Antibody mutations against an ArsR family regulator

This antibody Fv covers a mostly helical surface, plus an adjoining loop and a little strand, on an ArsR family transcriptional regulator from Deferribacter desulfuricans. All structures and binding effects here are computed predictions, so experiments might disagree.

Target: MFYNENMETLLEEIKNKKLVLDVFKALSNELRLDIVQSLSKSPKYVNDLQEEFSNYDPTSISKQLAVLKNSGIVDSVREGKKIKYYLKLDCVGKMIMCIDSH

Starting Fv, numbered sequentially along each chain: VH: QVQLVQSGAEVKKPGASVKVSCKASGYTFTDYFINWVRQATGQGLEWMGGMNPEDGVTGYAQKFQGRVTMTTNTAISTAYMELSSLRSEDTAVYYCVRELFSGTGGEITIWFDPWGQGTLVTVSS VL: QSVLTQPPSASGTPGQRVTISCSGSSSNIGGDGVSWYQQLPGTAPKLLIYSNNKRPSGVPDRFSGSKSGTSASLAIGGLQSEDEADYYCAASDLSSKEPYVFGGGTRLTVL

The first variant pairs heavy-chain F33I with light-chain K97R. Phe33 rests on target Thr59, while Lys97 hydrogen bonds to the target's Ser54 backbone and lies against Asn55. The predicted outcome is a loss of affinity. No reliable pose emerges to show which mutation is responsible.

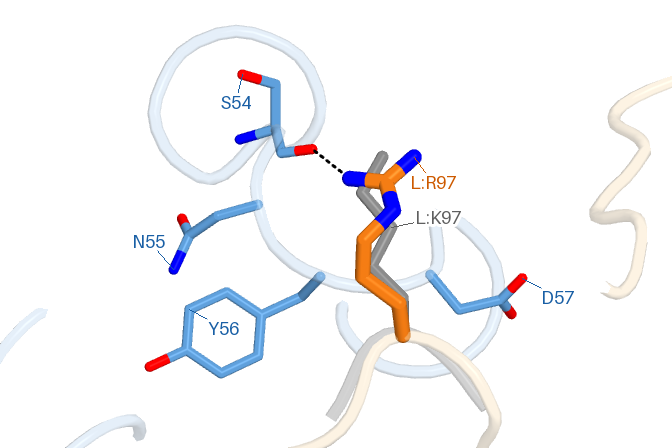
Light-chain K97R near target Ser54 and Asn55, with the old side chain gray, the new one orange and target residues blue. The close-ups each come from a single predicted structure, whose polar contacts are dashed; the text follows the consensus of the predictions, so the two can differ.

Next come heavy-chain F101M and G103M with light-chain L94A. Phe101 contacts target Lys63 and Ala66, Gly103 grazes Val67 and Asn70, and Leu94 contacts Ser60 and Lys63. Against the parent sequence, this likely loses badly on binding. The pose is uncertain, but changing two hydrophobic neighbors of Lys63 may loosen the packing.

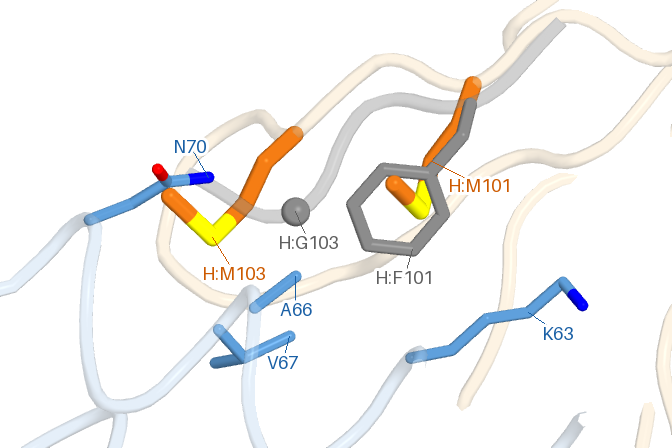
Heavy-chain F101M and G103M on the parent pose, near target Lys63, Ala66 and Val67.

Heavy-chain G106N joins light-chain L94A and Y100T. The Gly106 backbone hydrogen bonds to target Arg32, Leu94 leans on Ser60 and Lys63, and Tyr100 hydrogen bonds to Lys63. The set weakens predicted binding. With no dependable structure, lost leucine packing is only one possible cause.

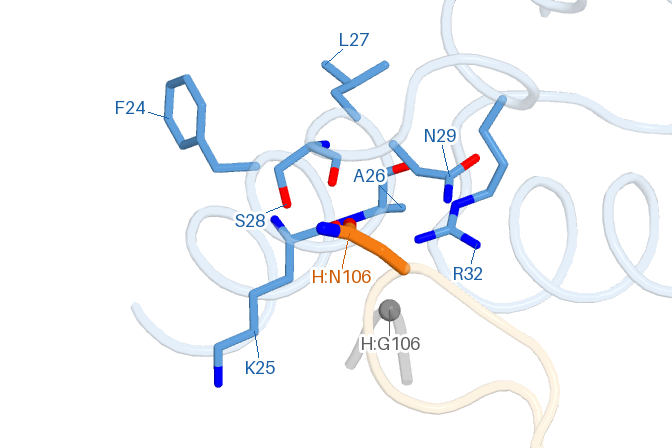
Heavy-chain G106N on the parent pose, near target Lys25 and Arg32.

Heavy-chain F101I replaces the ring on target Lys63 and Ala66, and light-chain S96Q replaces a serine skimming Asp57. With both in place, the target is predicted to be engaged less well. Placement is unresolved, though branched isoleucine may substitute poorly for a flat ring.

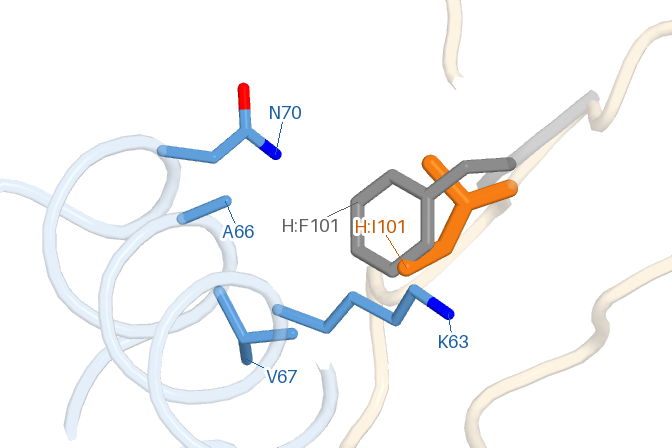
Heavy-chain F101I beside target Lys63 and Ala66.

Heavy-chain G59N and F101M come with light-chain Y100L. Gly59 brushes target Asp57, Pro58 and Thr59, and both aromatics contact Lys63. This variant is expected to bind far more loosely. It has no clear pose, so crowding and lost aromatic contacts are both plausible.

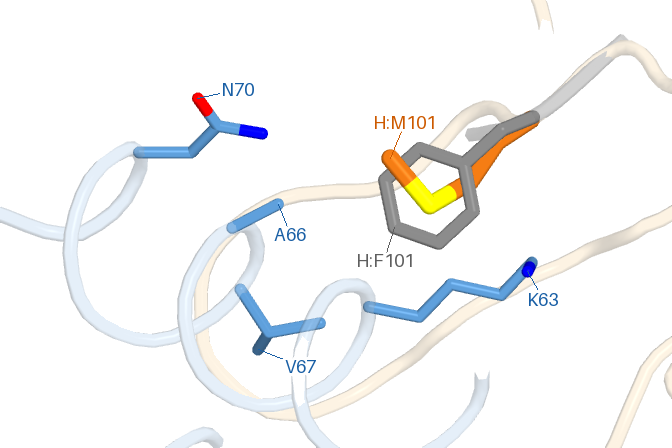
Heavy-chain F101M on the parent pose, near target Lys63 and Ala66.

Heavy-chain F33G, G59K and I110V alter residues touching target Thr59, the Asp57 to Thr59 stretch and Lys63, respectively. After these mutations, modelled affinity falls sharply. The geometry is uncertain, but removing the ring could leave a hole while lysine crowds the target.

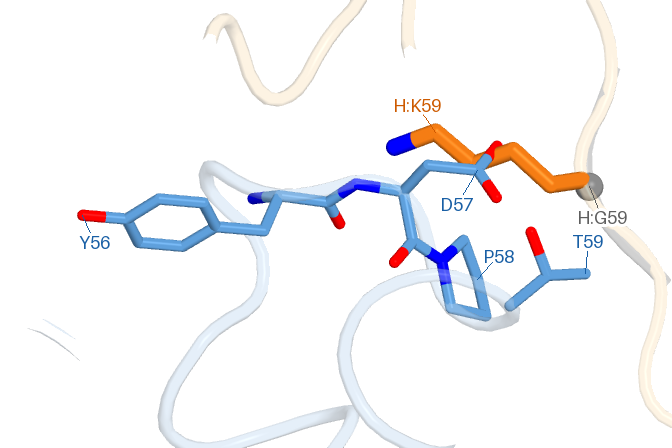
Heavy-chain G59K on the parent pose, near target Asp57, Pro58 and Thr59.

Heavy-chain G59E changes that same glycine, and light-chain K97T removes the lysine contacting target Ser54 and Asn55. The predicted outcome is a large loss of affinity. No pose is trustworthy, although glutamate might be repelled by target Asp57.

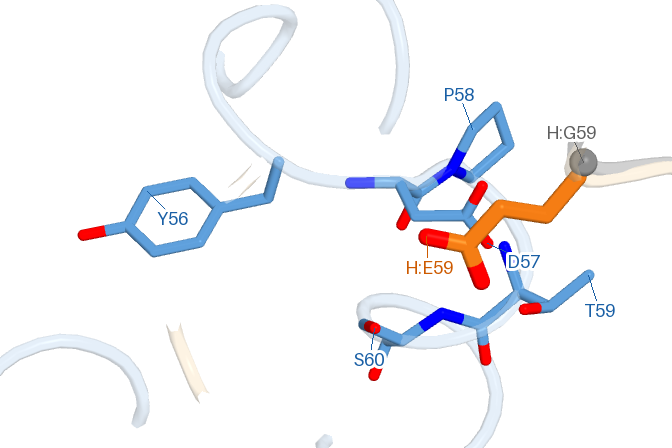
Heavy-chain G59E on the parent pose, near target Asp57 and Thr59.

Heavy-chain G103Y and light-chain S96G change marginal contacts, the first with target Val67 and Asn70, the second with Asp57. Against the parent sequence, the pair likely wins on binding, and both carry forward. Tyr103 lies on Val67 and hydrogen bonds to the target backbone at Lys25 and Ala26, while Gly96 forms a backbone-to-backbone hydrogen bond with Asp57. Together these apparently outweigh three lost contacts: heavy-chain Phe101 with Ala66, heavy-chain Gly106 with Arg32, and light-chain Tyr100 with Lys63.

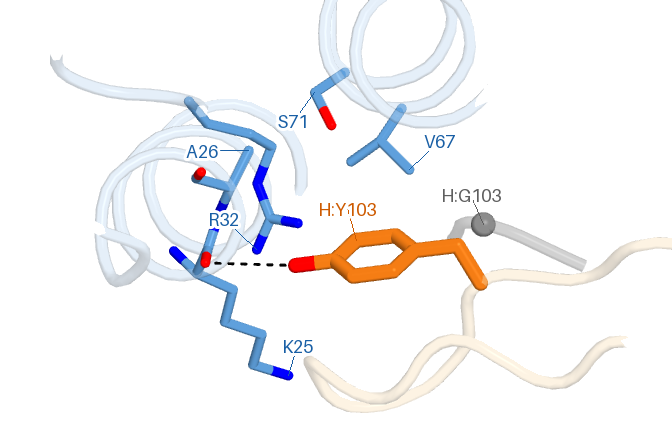
Heavy-chain G103Y beside target Lys25, Ala26 and Val67.

Heavy-chain E99N and G106D accompany light-chain G96D. Glu99 forms a salt bridge with target Lys63, Gly106 now grazes Lys25, and Gly96 bonds to Asp57. The combination greatly weakens predicted binding. No convincing pose results, but losing the charge pair and adding an acid near Asp57 could both hurt.

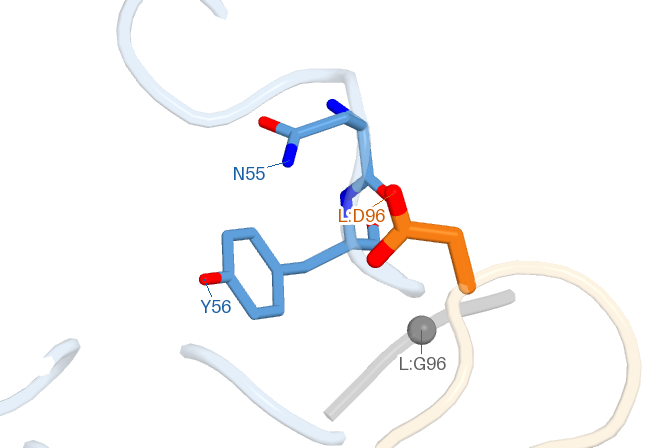
Light-chain G96D on the parent pose, near target Asn55 and Tyr56.

Heavy-chain G59L enlarges the glycine by target Pro58, and light-chain S95N changes a serine brushing Tyr56. With these in place, modelled engagement is far worse. The pose is unsettled, but four different replacements for Gly59 have now accompanied large losses, suggesting a lack of room.

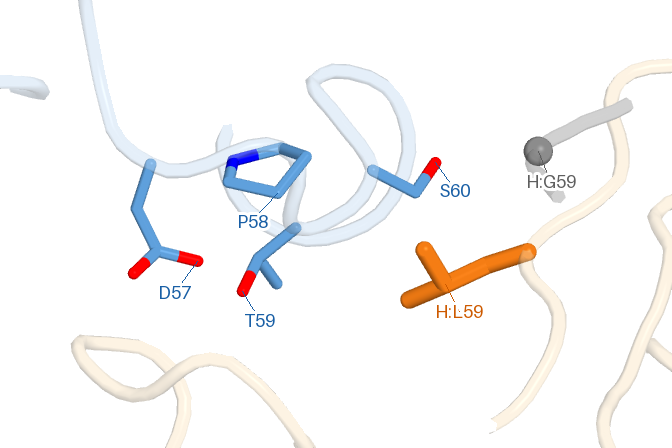
Heavy-chain G59L beside target Asp57, Pro58 and Thr59.

Heavy-chain G50S alters a glycine just reaching target Thr59, and light-chain Y100F alters a tyrosine now without steady contact. This variant is expected to bind about like the parent sequence, which stays. Ser50 grazes Thr59 and Lys63, and heavy-chain Phe33 gains contact with Lys63. Phe100 has no steady partner either, so the hydroxyl seems dispensable here.

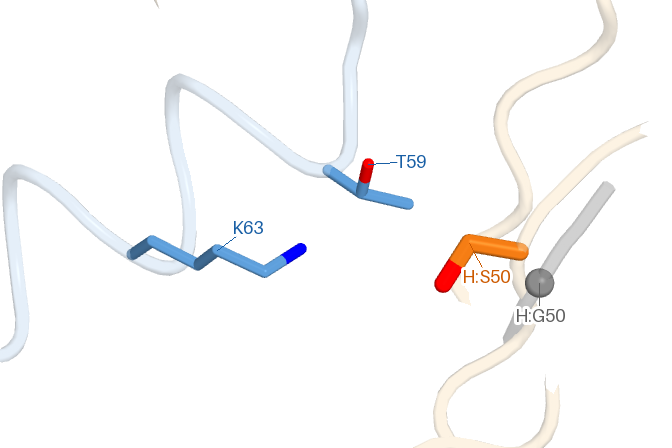
Heavy-chain G50S beside target Thr59 and Lys63.

Heavy-chain F33I and E54D replace the ring on target Thr59 and a glutamate currently lacking a steady partner. After the swap, predicted affinity drops. Ile33 still touches Thr59 and Asp54 forms a salt bridge with target Arg78, but heavy-chain Val57 loses Thr59. The charge pair may not repay the poorer packing.

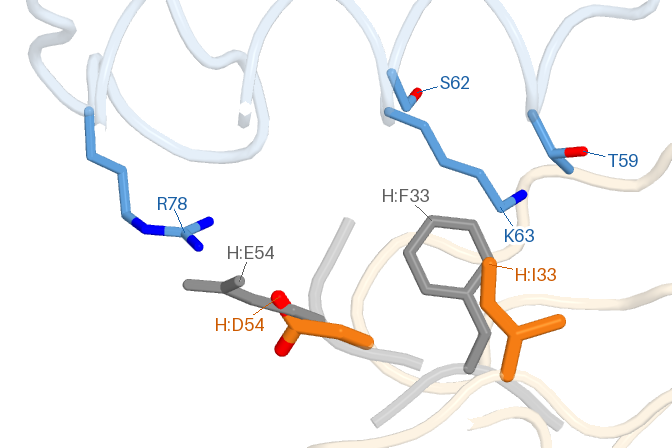
Heavy-chain F33I and E54D beside target Thr59 and Arg78.

Heavy-chain T58I changes a residue skimming target Pro58 and Thr59, and light-chain D32N changes one with no stable contact. The predicted outcome is a gain of affinity, and both are kept. Neither adds a contact of its own. Heavy-chain Phe33 picks up target Lys63 and heavy-chain Tyr103 loses its Ala26 bond, which does not clearly explain the gain.

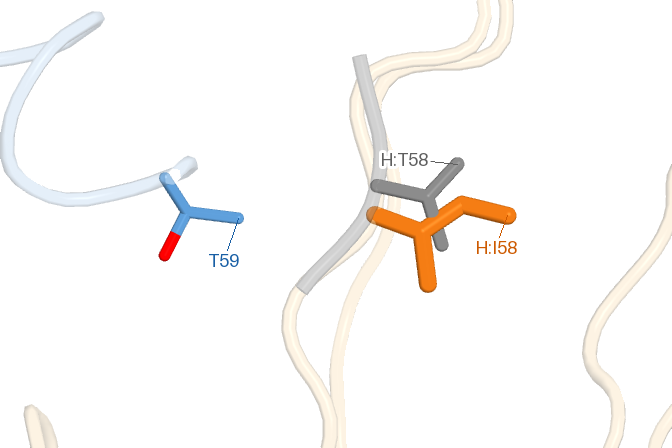
Heavy-chain T58I beside target Thr59.

Heavy-chain F33L and G50F come with light-chain K97L. Phe33 contacts target Thr59 and Lys63, Gly50 grazes Thr59, and Lys97 holds Ser54 and Asn55. Against the parent sequence, this likely loses heavily. Without a firm pose, crowding at position 50 and a lost lysine hydrogen bond remain guesses.

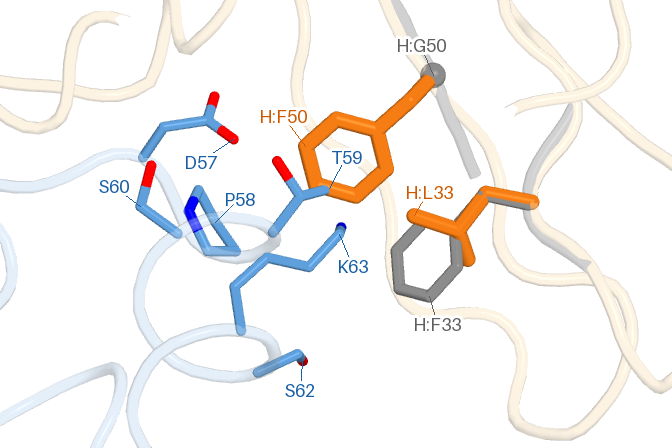
Heavy-chain F33L and G50F on the parent pose, near target Thr59 and Lys63.

Heavy-chain G59F, Y103H and I108T change the glycine by target Pro58 and both residues covering Val67. They weaken modelled binding severely. No reliable placement emerges, though bulk at 59 and more polar groups around the valine probably both fit poorly.

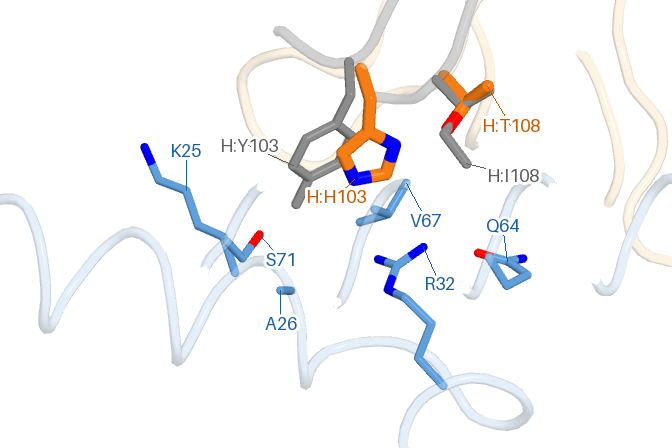
Heavy-chain Y103H and I108T on the parent pose, near target Ala26 and Val67.

Heavy-chain I110Q replaces an isoleucine against target Lys63, and light-chain G96L replaces the glycine bonded to Asp57. With both in place, predicted engagement is much worse. Gln110 still meets Lys63, but Leu96 only brushes Asp57. The backbone bond may need glycine's flexibility, and glutamine may suit the lysine's hydrocarbon stem less well.

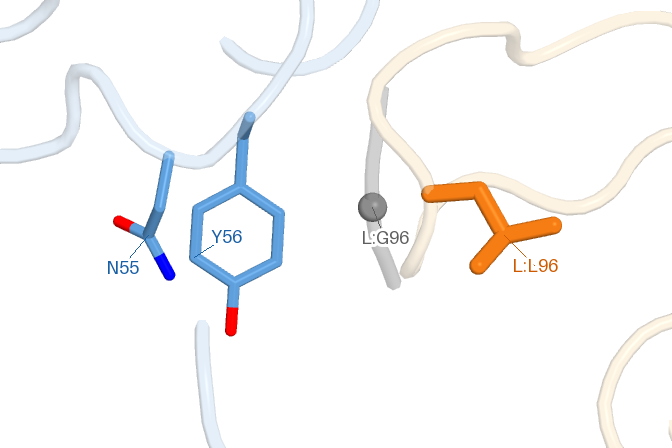
Light-chain G96L beside target Asn55 and Tyr56.

Heavy-chain P53E, D55L and I110V change two residues without steady contacts and the isoleucine on target Lys63. This variant is predicted to bind more tightly, and all three are kept. Glu53 makes no steady contact, Leu55 grazes target Val46, Ser62 and Ile83, and Val110 retains Lys63. Heavy-chain Glu54 gains a backbone hydrogen bond to target Arg78 and heavy-chain Val57 reaches Ser62, while heavy-chain Phe33 loses Lys63. CDR-H2 may sit better, though no single mutation can be credited.

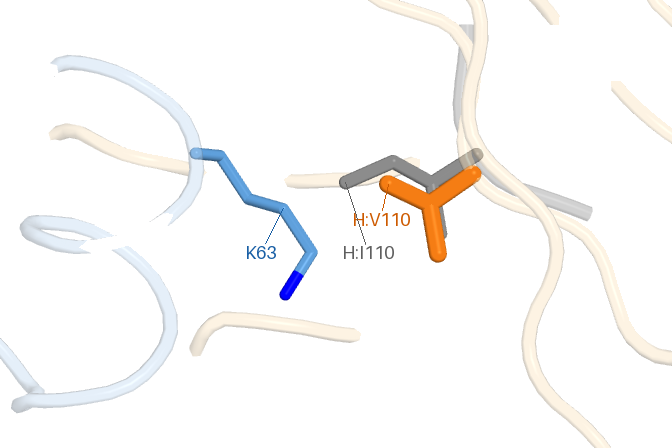
Heavy-chain I110V beside target Lys63.

That variant is the best overall, with a confidently modelled interface and far better predicted binding than the start. It carries heavy-chain P53E, D55L, T58I, G103Y and I110V, and light-chain D32N and S96G.

Final Fv: VH: QVQLVQSGAEVKKPGASVKVSCKASGYTFTDYFINWVRQATGQGLEWMGGMNEELGVIGYAQKFQGRVTMTTNTAISTAYMELSSLRSEDTAVYYCVRELFSYTGGEITVWFDPWGQGTLVTVSS VL: QSVLTQPPSASGTPGQRVTISCSGSSSNIGGNGVSWYQQLPGTAPKLLIYSNNKRPSGVPDRFSGSKSGTSASLAIGGLQSEDEADYYCAASDLSGKEPYVFGGGTRLTVL

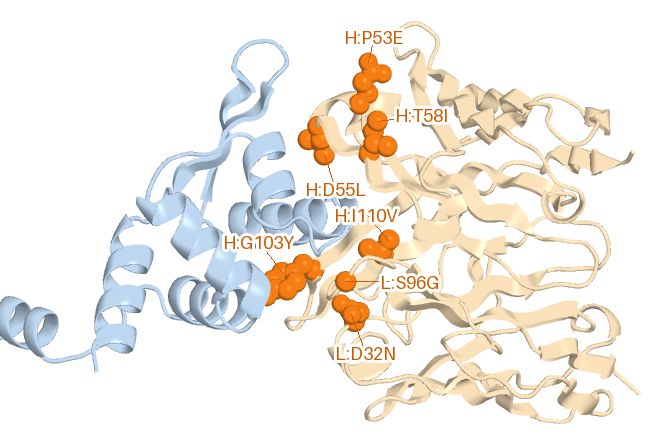
The final complex, with the target pale blue, the binder pale orange and mutated side chains as orange spheres.

The predictions favor surrounding target Lys63 with an acid for its charge, heavy-chain Glu99, and hydrophobic side chains for its stem, heavy-chain Phe101 and Val110. They also favor heavy-chain Tyr103 and Ile108 over target Val67, heavy-chain Phe33 and Val57 against Thr59, and heavy-chain Glu54 paired with Arg78. On the light chain, Leu94 covers target Ser60, Gly96 and Pro99 meet Asp57, and Lys97 donates a hydrogen bond to the Ser54 backbone.

They disfavor enlarging heavy-chain Gly59 or light-chain Gly96, removing the rings at heavy-chain 33 and 101, and replacing light-chain Lys97. Every variant combines mutations, so these preferences are inferred from recurring patterns.